The target was a DUF4352 domain-containing protein from Amycolatopsis.

Target sequence: MARQSVDTQQVTLTGTDAGGTSPTAEGDIVDTGGTVFLLVSNTGASPATVTVQSQATYYGLDVEDLAVSVPAGATRAIGPLITEPFGFPASDANYKRAFVDYTGTVADLKRSVLSLT

Starting nanobody, numbered sequentially along the chain: QVQLQESGGGLVQAGGSLRLSCAASGSTSDISSMGWYRQAPGKEREFVAGIRRGGTAKYADSVKGRFTISRDNDTVYLQMNSLKPEDTAVYYCAALTYSYRLGYEPELYWGQGTQVTVSS

Folding the sequences together gives this model.
Amino acid sequence: MARQSVDTQQVTLTGTDAGGTSPTAEGDIVDTGGTVFLLVSNTGASPATVTVQSQATYYGLDVEDLAVSVPAGATRAIGPLITEPFGFPASDANYKRAFVDYTGTVADLKRSVLSLT
Amino acid sequence: QVQLQESGGGLVQAGGSLRLSCAASGSTSDISSMGWYRQAPGKEREFVAGIRRGGTAKYADSVKGRFTISRDNDTVYLQMNSLKPEDTAVYYCAALTYSYRLGYEPELYWGQGTQVTVSS
């Protein structure tokens, strides 16, 4: 299976349903931007890790990925998912989008991609 | 605030091997990747090899298959096999810092360099 492209939900004055859906082991493709973030909840008994891949290189050296632990029973807002360092360059089909990976029991996770604009 | 100390350079005959080491000290928790660069007289400094904290390595085409980069925490090594006269250069260790908590401005730190001379 391929990565899932996850739509960005706008946060509005009438409220946005941010309950989310479960990711898969293949991970996600998400938008980047200065107002974009992930909301990840973990209803399982074990911690999970959310990894936002870095695409940034500086003089040939890579910037490490962002790894965030989501403890059992916790919810984490992760962001802003700024295009640098997370977004792919213009030469890539995924220009300005980022790859997000999940480890742990993915069926126990729910995630949403949200933006204030 | 990162200091890099290289060692292992020297004179070697073509076809020989050398192993370079570089230890980082100071504010090392923000080091993302480390690597090696080289500069021959009259030429610009060029990338040789780099390695992430997690162990993923990259190499310049000119050294693939001959050089191997490895890393143990904040110490990086370059095993150089099948050396050629054109590998003669000053080899510099480099470390890239980046902090998601403190911002997105990368900084690149350099060692003092170690001479590698390959005689024919």
């Amino acid at each position: 299976m391929a990565r899932q492209s996850v739509d960005t939900q706008q946060v509005t004055l009438t409220g946005t349903d941010a309950g989310g859906t479960s990711p898969t082991a293949e991970g996600d493709i998400v938008d980047t931007g200065g107002t974009v973030f992930l909301l990840v909840s973990n209803t399982g008994a074990s911690p999970a890790t959310v990894t936002v891949q870095s695409q940034a290189t500086y003089y040939g050296l890579d910037v490490e990925d962002l790894a965030v632990s989501v403890p059992a029973g916790a919810t984490r807002a992760i962001g802003p998912l700024i295009t640098e360092p997370f977004g792919f360059p213009a030469s890539d089909a995924n220009y300005k989008r980022a790859f997000v990976d999940y480890t742990g029991t993915v069926a126990d996770l729910k995630r949403s991609v949200l933006s204030l604009t | 605030q990162v200091q890099l100390q290289e060692s292992g350079g020297g004179l070697v005959q073509a076809g020989g091997s050398l192993r370079l080491s570089c230890a980082a000290s100071g504010s090392t928790s923000d080091i993302s990747s480390m690597g090696w660069y080289r500069q021959a007289p009259g030429k610009e400094r060029e990338f040789v090899a780099g390695i992430r904290r997690g162990g993923t390595a990259k190499y310049a085409d000119s050294v693939k298959g001959r050089f191997t980069i490895s890393r143990d925490n904040d110490t990086v090594y370059l095993q150089m096999n099948s050396l050629k006269p054109e590998d003669t250069a000053v080899y510099y260790c480099a470390a890239l810092t980046y902090s998601y908590r403190l911002g997105y401005e990368p900084e690149l730190y350099w060692g003092q360099g170690t001479q590698v001379t390959v005689s024919s």

All structures here were predicted, and every outcome rests on a score for the modelled interface rather than on a binding measurement.

The first variant, S32D in CDR1, was expected to hurt. The binder's serine had hydrogen-bonded to the backbone of target residues D62 and E64 while resting against E64. Aspartate kept the E64 bond and also touched V63, but it gave up the bond to D62 and brought a negative charge close to E64. Repulsion from this acidic loop probably contributed, and the starting design remained the parent.

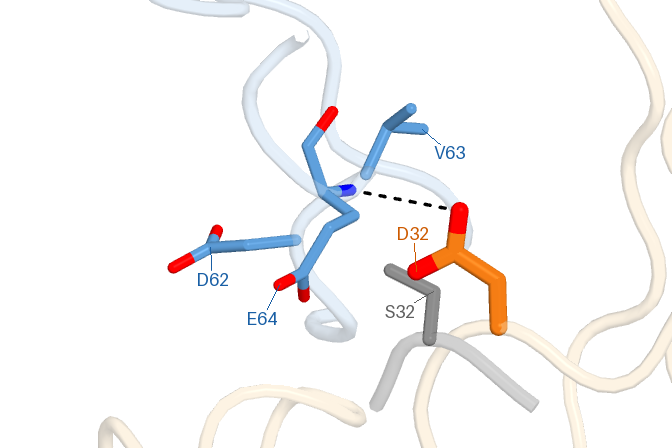
S32D beside target residues D62, V63 and E64, with the old side chain in gray, the new one in orange and the target's residues in blue. Dashes in these pictures mark polar contacts in a single prediction; the text goes by what most predictions agree on, which may be fewer bonds.

P106R, in CDR3, left the score about level. Proline and arginine both lay against the target's Y58. Elsewhere, binder R52 traded its salt bridge with target D62 for a hydrogen bond to the V63 backbone, binder Y98 reached Y58, and binder Y104 bonded to the backbone of target P80. These shifts brought no net advantage, and the swap was not kept.

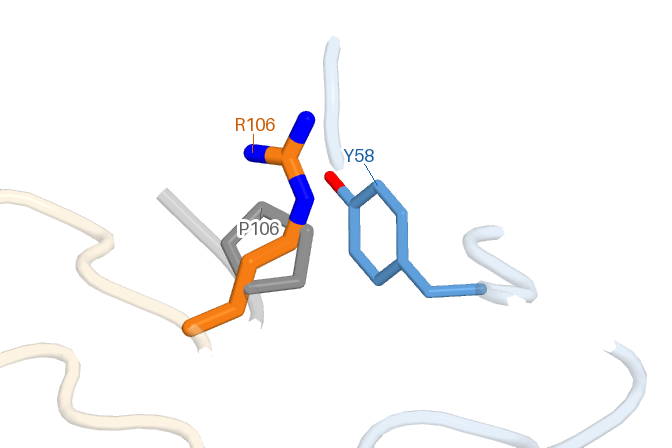
P106R with target residue Y58.

Further along CDR3, L108M was expected neither to help nor to hurt. Leucine had sat against the target's Y58 and Y59, and methionine held both contacts while extending to L61. One sizeable hydrophobic side chain apparently served as well as the other against these rings, so the parent kept its leucine.

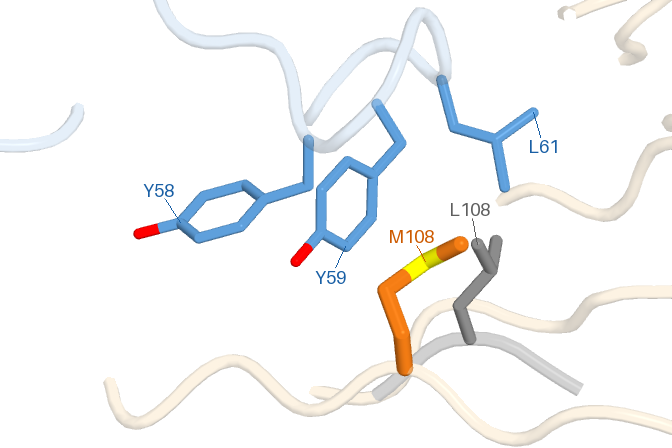
L108M with target residues Y58, Y59 and L61.

G54E in CDR2 also scored about the same as the parent. The glycine had only grazed the target's E64, and the glutamate did no more. Binder R52 lost its salt bridge to target D65 at no evident cost. Position 54 seemed too peripheral for the added charge to matter, and the swap was set aside.

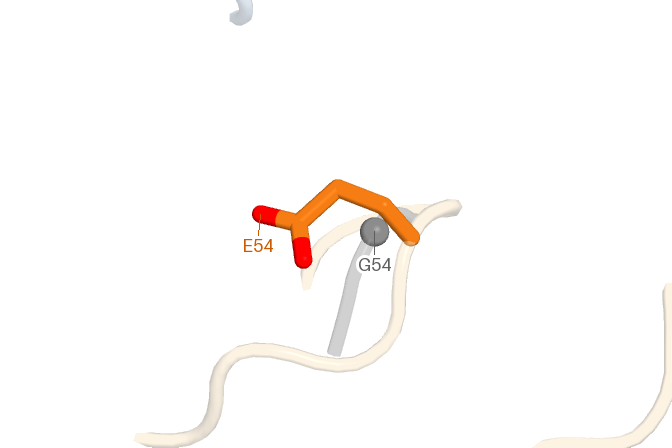
G54E, with no target residue near enough to be drawn.

The CDR3 swap Y98V was superior by the score and became the new parent. Tyrosine and valine both contacted the target's V63, so that contact alone did not explain the gain. A compact hydrophobic side chain may have fitted better and left room for the rest of the loop. Consistent with this, binder Y104, which at the start had touched only target P85, also reached I82 and E84 in the new parent.

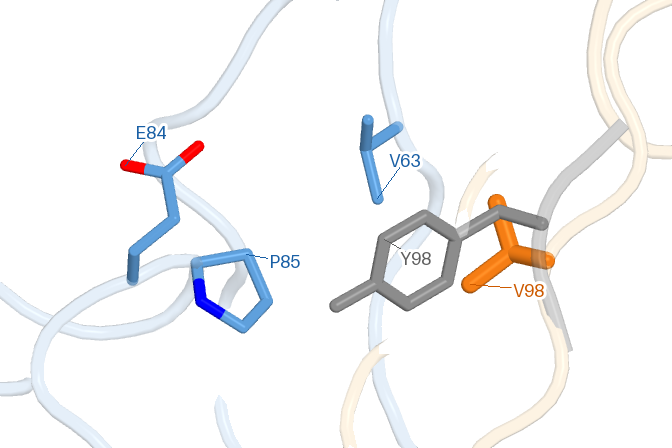
Y98V with target residues V63, E84 and P85.

Y100E, also in CDR3, was expected to hurt badly. The tyrosine had hydrogen-bonded to the backbone of target E64 and nestled against L66, P85 and F86, whereas glutamate merely brushed L66. Binder Y104 left target I82 and E84 to bond with the backbone of E64 and D65, and binder V98 lost V63. A new contact between framework Y37 and target L61 did not compensate. A carboxylate was probably a poor substitute for a ring on this hydrophobic patch, and the parent stood.

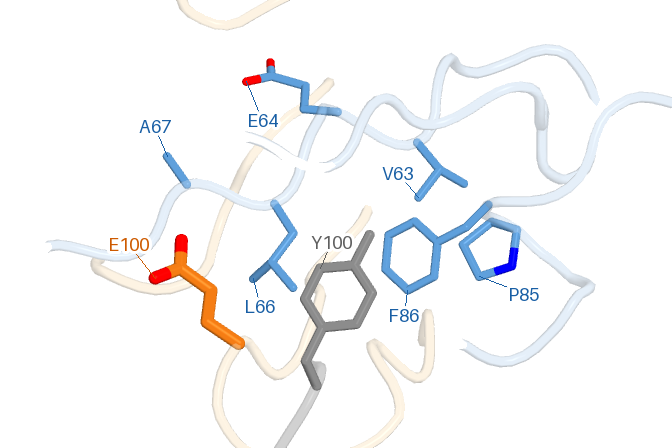
Y100E with target residues including E64, L66, P85 and F86.

R53H in CDR2 made no appreciable difference to the score and was not adopted. Binder residue 53 hydrogen-bonded to the target's E64 through its own backbone, an interaction that histidine preserved while also leaning against E64. A main-chain bond needs no particular side chain, which may explain the tolerance.

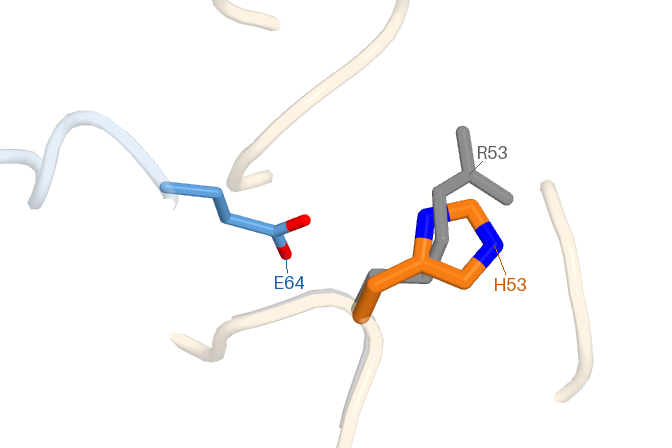
R53H with target residue E64.

P106R was tried again, now on the parent carrying Y98V, and this time it was expected to help. As before, arginine took over the proline's contact with target Y58, and no new interaction accounted for the gain. Arginine can lie flat along an aromatic ring, and its charge might suit so acidic a target, but both points had applied earlier too. The benefit therefore seemed to depend on the valine at binder position 98. Y98V/P106R became the parent.

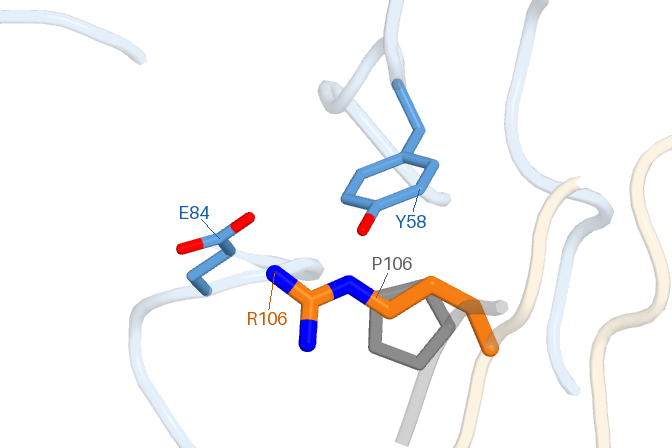
P106R with target residues Y58 and E84.

Y100D was far inferior by the score and was discarded. The short aspartate made no lasting contact with the target, forfeiting the tyrosine's bond to the E64 backbone and its hold on L66, P85 and F86. Binder Y104 again abandoned target I82 and E84, this time bonding to the backbone of E64, D65 and L66, and binder V98 came away from V63. As with glutamate, removing the ring appeared to unsettle the surrounding part of CDR3.

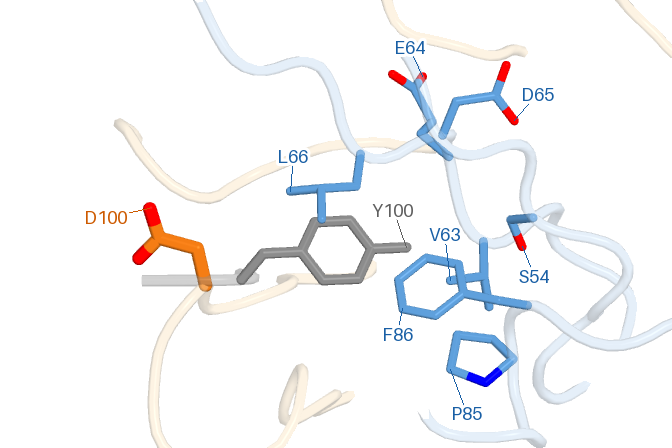
Y100D with target residues including E64, L66, P85 and F86.

At the end of CDR1, G35P was expected to hurt severely. Glycine had only skimmed the target's L61, and proline made fuller contact with it, as did framework F47. However, binder S33 lost both its own contact with L61 and its hydrogen bond to the D62 backbone, while binder S32 switched from the backbone of target E64 to its side chain. Proline restricts the main chain and lacks an amide hydrogen, so it may have displaced the residues just before it. The parent kept its glycine.

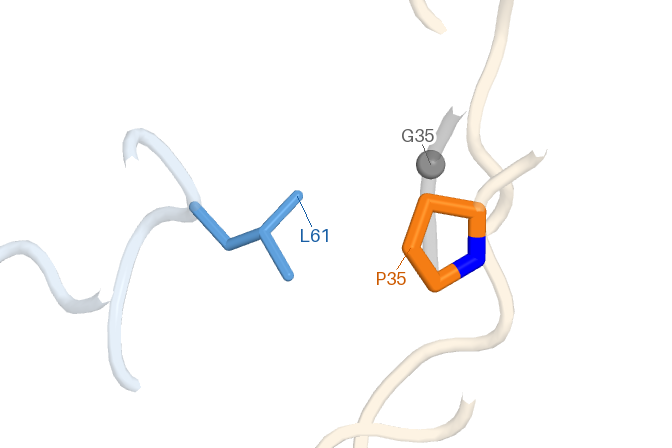
G35P with target residue L61.

S32R was inferior by the score and was dropped. Arginine still lay against the target's E64, but it lost the serine's hydrogen bond to that residue's backbone and formed no salt bridge in return. Since both a negative and a positive replacement had fared worse, charge alone was an unlikely explanation. The small hydroxyl side chain seemed better placed to reach the target's main chain.

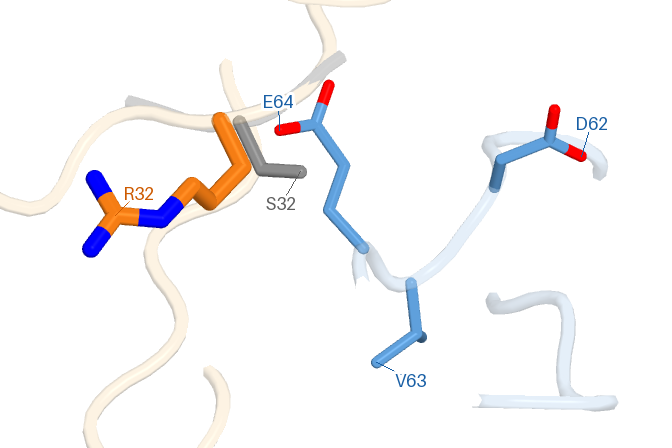
S32R with target residues D62, V63 and E64.

The CDR3 variant Y104E fell far below the parent by the score and was not kept. Tyrosine had spanned the target's V63, I82, E84 and P85, while glutamate held on to none of them, and binder Y100 lost its bond to the E64 backbone. CDR2 picked up contacts, R52 with target V63 and D65 and R53 with E64, but they did not make up the deficit. The site probably needed a broad ring, and a negative charge was unlikely to be welcome near target E84.

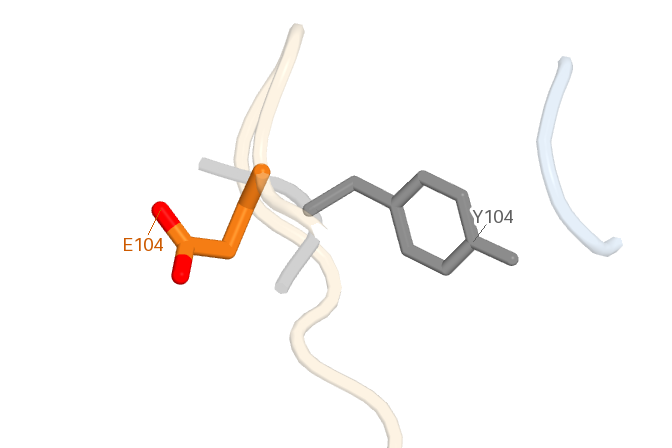
Y104E, with the old binder laid onto the new pose and no target residue near enough to be drawn.

R52N in CDR2 was expected to help, and it was carried forward to give the parent Y98V/P106R/R52N. Arginine had formed a salt bridge with the target's D62. Asparagine stayed against that residue and hydrogen-bonded to it instead, and binder S32 regained a bond to the D62 backbone. The shorter, neutral side chain may have let CDR1 and CDR2 settle around the loop together. Binder K58 still supplied a salt bridge to D62, so a second positive partner was perhaps unnecessary.

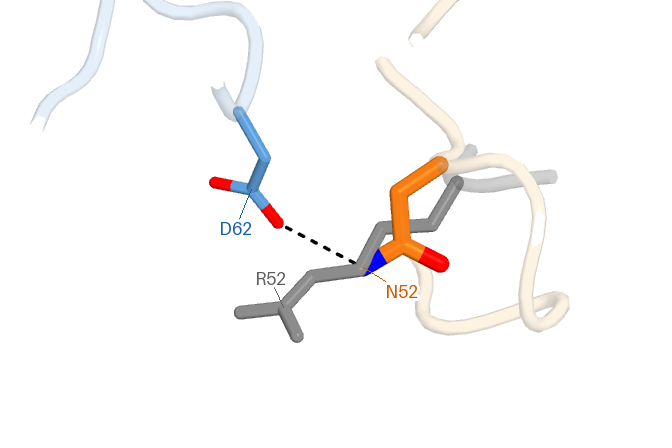
R52N with target residue D62.

L108A was inferior by the score, leaving the parent unchanged. Alanine still touched the target's Y58 and Y59, and binder W110 came into contact with Y59, but a methyl group offers those rings much less surface than leucine does. That reduced coverage was a plausible cause. Some way off, binder N52 also lost its hydrogen bond and contact with target D62.

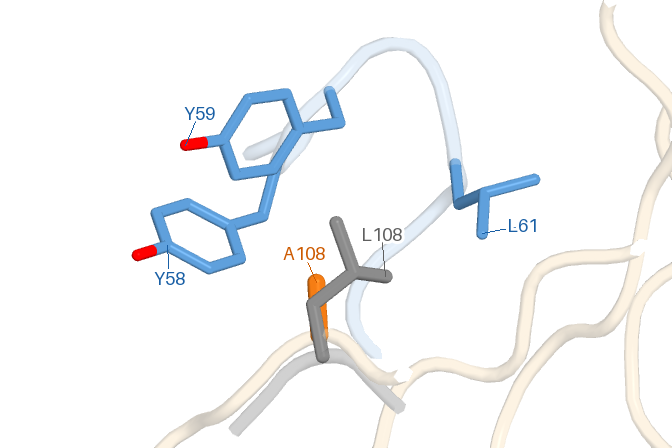
L108A with target residues Y58, Y59 and L61.

Y100K was expected to hurt greatly and was rejected. Lysine formed a salt bridge with target E64 and touched L66, but it gave up the tyrosine's bond to the E64 backbone and its contacts with D65, P85 and F86. Once more, binder Y104 moved from target I82 and E84 to the backbone of E64, D65 and L66, and binder V98 lost V63. With either charge doing so poorly here, the missing aromatic ring was the likeliest common cause.

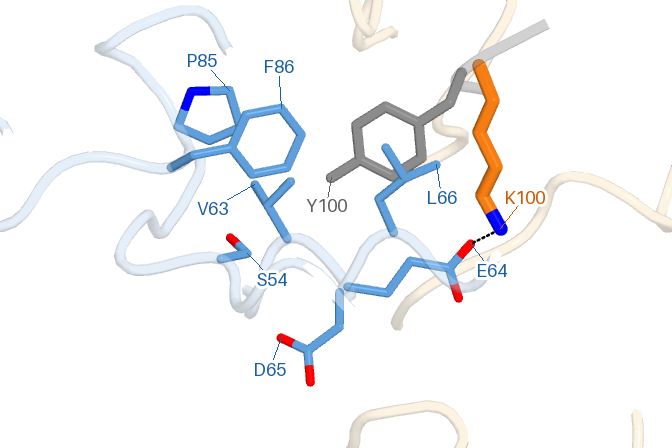
Y100K with target residues including E64, L66, P85 and F86.

By the score, R106Y was far inferior to the parent, which kept its arginine. Tyrosine retained the contact with target Y58, added V63 and hydrogen-bonded to E84, while binder R53 gained contact with target E64 and binder Y104 with F86. Against this, binder S32 lost its bond to the D62 backbone, N52 no longer rested against D62, and Y100 drew away from target D65. The rigid ring may have shifted the binder on the acidic loop, though the contacts did not fully explain so large a drop.

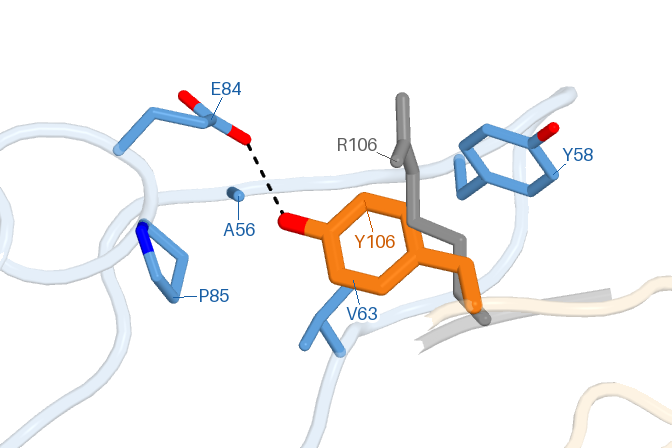
R106Y with target residues including Y58, V63 and E84.

L108S was expected to hurt and was not adopted. Serine stayed in touch with the target's Y58 and Y59, and binder N52 again lost its hold on target D62. The result echoed that of alanine, suggesting that a small side chain, polar or not, covered the two tyrosines too thinly.

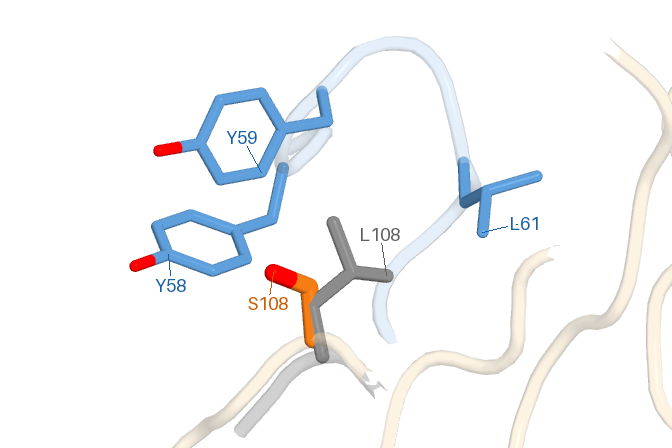
L108S with target residues Y58, Y59 and L61.

L108I came out roughly even with the parent, and leucine was retained. Isoleucine preserved the contacts with target Y58 and Y59, and binder W110 also reached Y59. Binder N52 lost its interactions with target D62, and binder S32 its bond to the D62 backbone, without an evident penalty. The same N52 loss was therefore unlikely to explain the alanine and serine results, and hydrophobic bulk at position 108 fitted the whole series better.

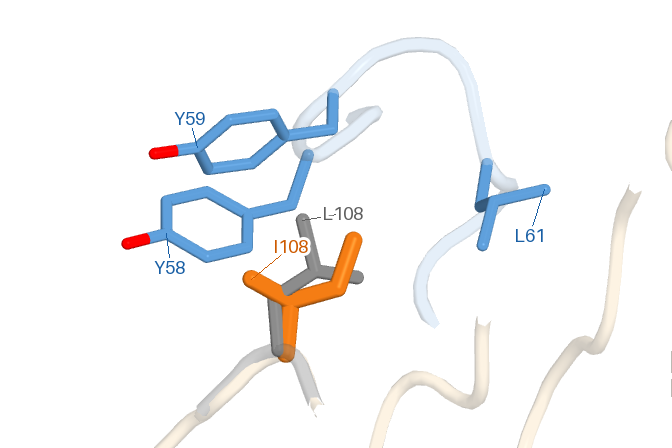
L108I with target residues Y58, Y59 and L61.

In CDR1, S33D was inferior by the score and was not kept. Aspartate maintained the serine's contact with target L61 and its hydrogen bond to the D62 backbone, but it also pressed a negative charge up against D62. Binder N52 lost its interactions with that residue too. Repulsion between the two carboxylates was the most plausible reason for the decline.

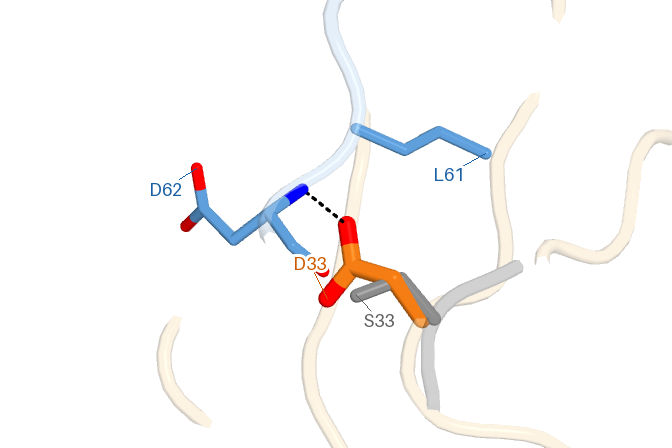
S33D with target residues L61 and D62.

The best design overall was Y98V/P106R/R52N. It was far superior to the starting nanobody by the score, and its interface was predicted with confidence.

Final sequence: QVQLQESGGGLVQAGGSLRLSCAASGSTSDISSMGWYRQAPGKEREFVAGINRGGTAKYADSVKGRFTISRDNDTVYLQMNSLKPEDTAVYYCAALTVSYRLGYERELYWGQGTQVTVSS

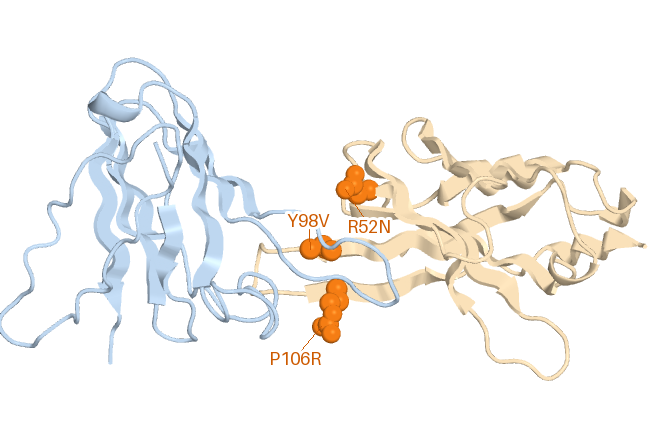
The whole final complex, with the target in pale blue, the binder in pale orange and the side chains that differ from the start as orange spheres.

The predictions favored a binder that covered the target's hydrophobic patches with CDR3. They called for tyrosine at binder position 100, against target L66, P85 and F86, and at 104, against V63, I82, E84 and P85. Every charged replacement tried at these positions was heavily penalized. Binder position 108 needed a sizeable hydrophobic side chain over target Y58 and Y59, with leucine, methionine and isoleucine comparable and alanine and serine inferior. Valine was preferred to tyrosine at 98, beside target V63, and with it in place arginine was the best residue tried at 106, against Y58.

Along the target's acidic loop, the predictions favored small, neutral hydrogen-bonding residues: serine at binder positions 32 and 33 for the backbone of D62 and E64, and asparagine at 52 for the D62 side chain. Binder K58 and R53 supplied salt bridges to D62 and E64 in the final model, although 53 had tolerated histidine and neighboring 54 had tolerated glutamate. Binder Y37, F47 and L96 also lined the target's Y58 to V63 stretch but were never varied. The swaps to avoid, on these predictions, were aspartate at binder position 32 or 33, arginine at 32, proline at 35, tyrosine at 106, a small residue at 108, and any trade of Y100 or Y104 for a charge, even one that made a salt bridge.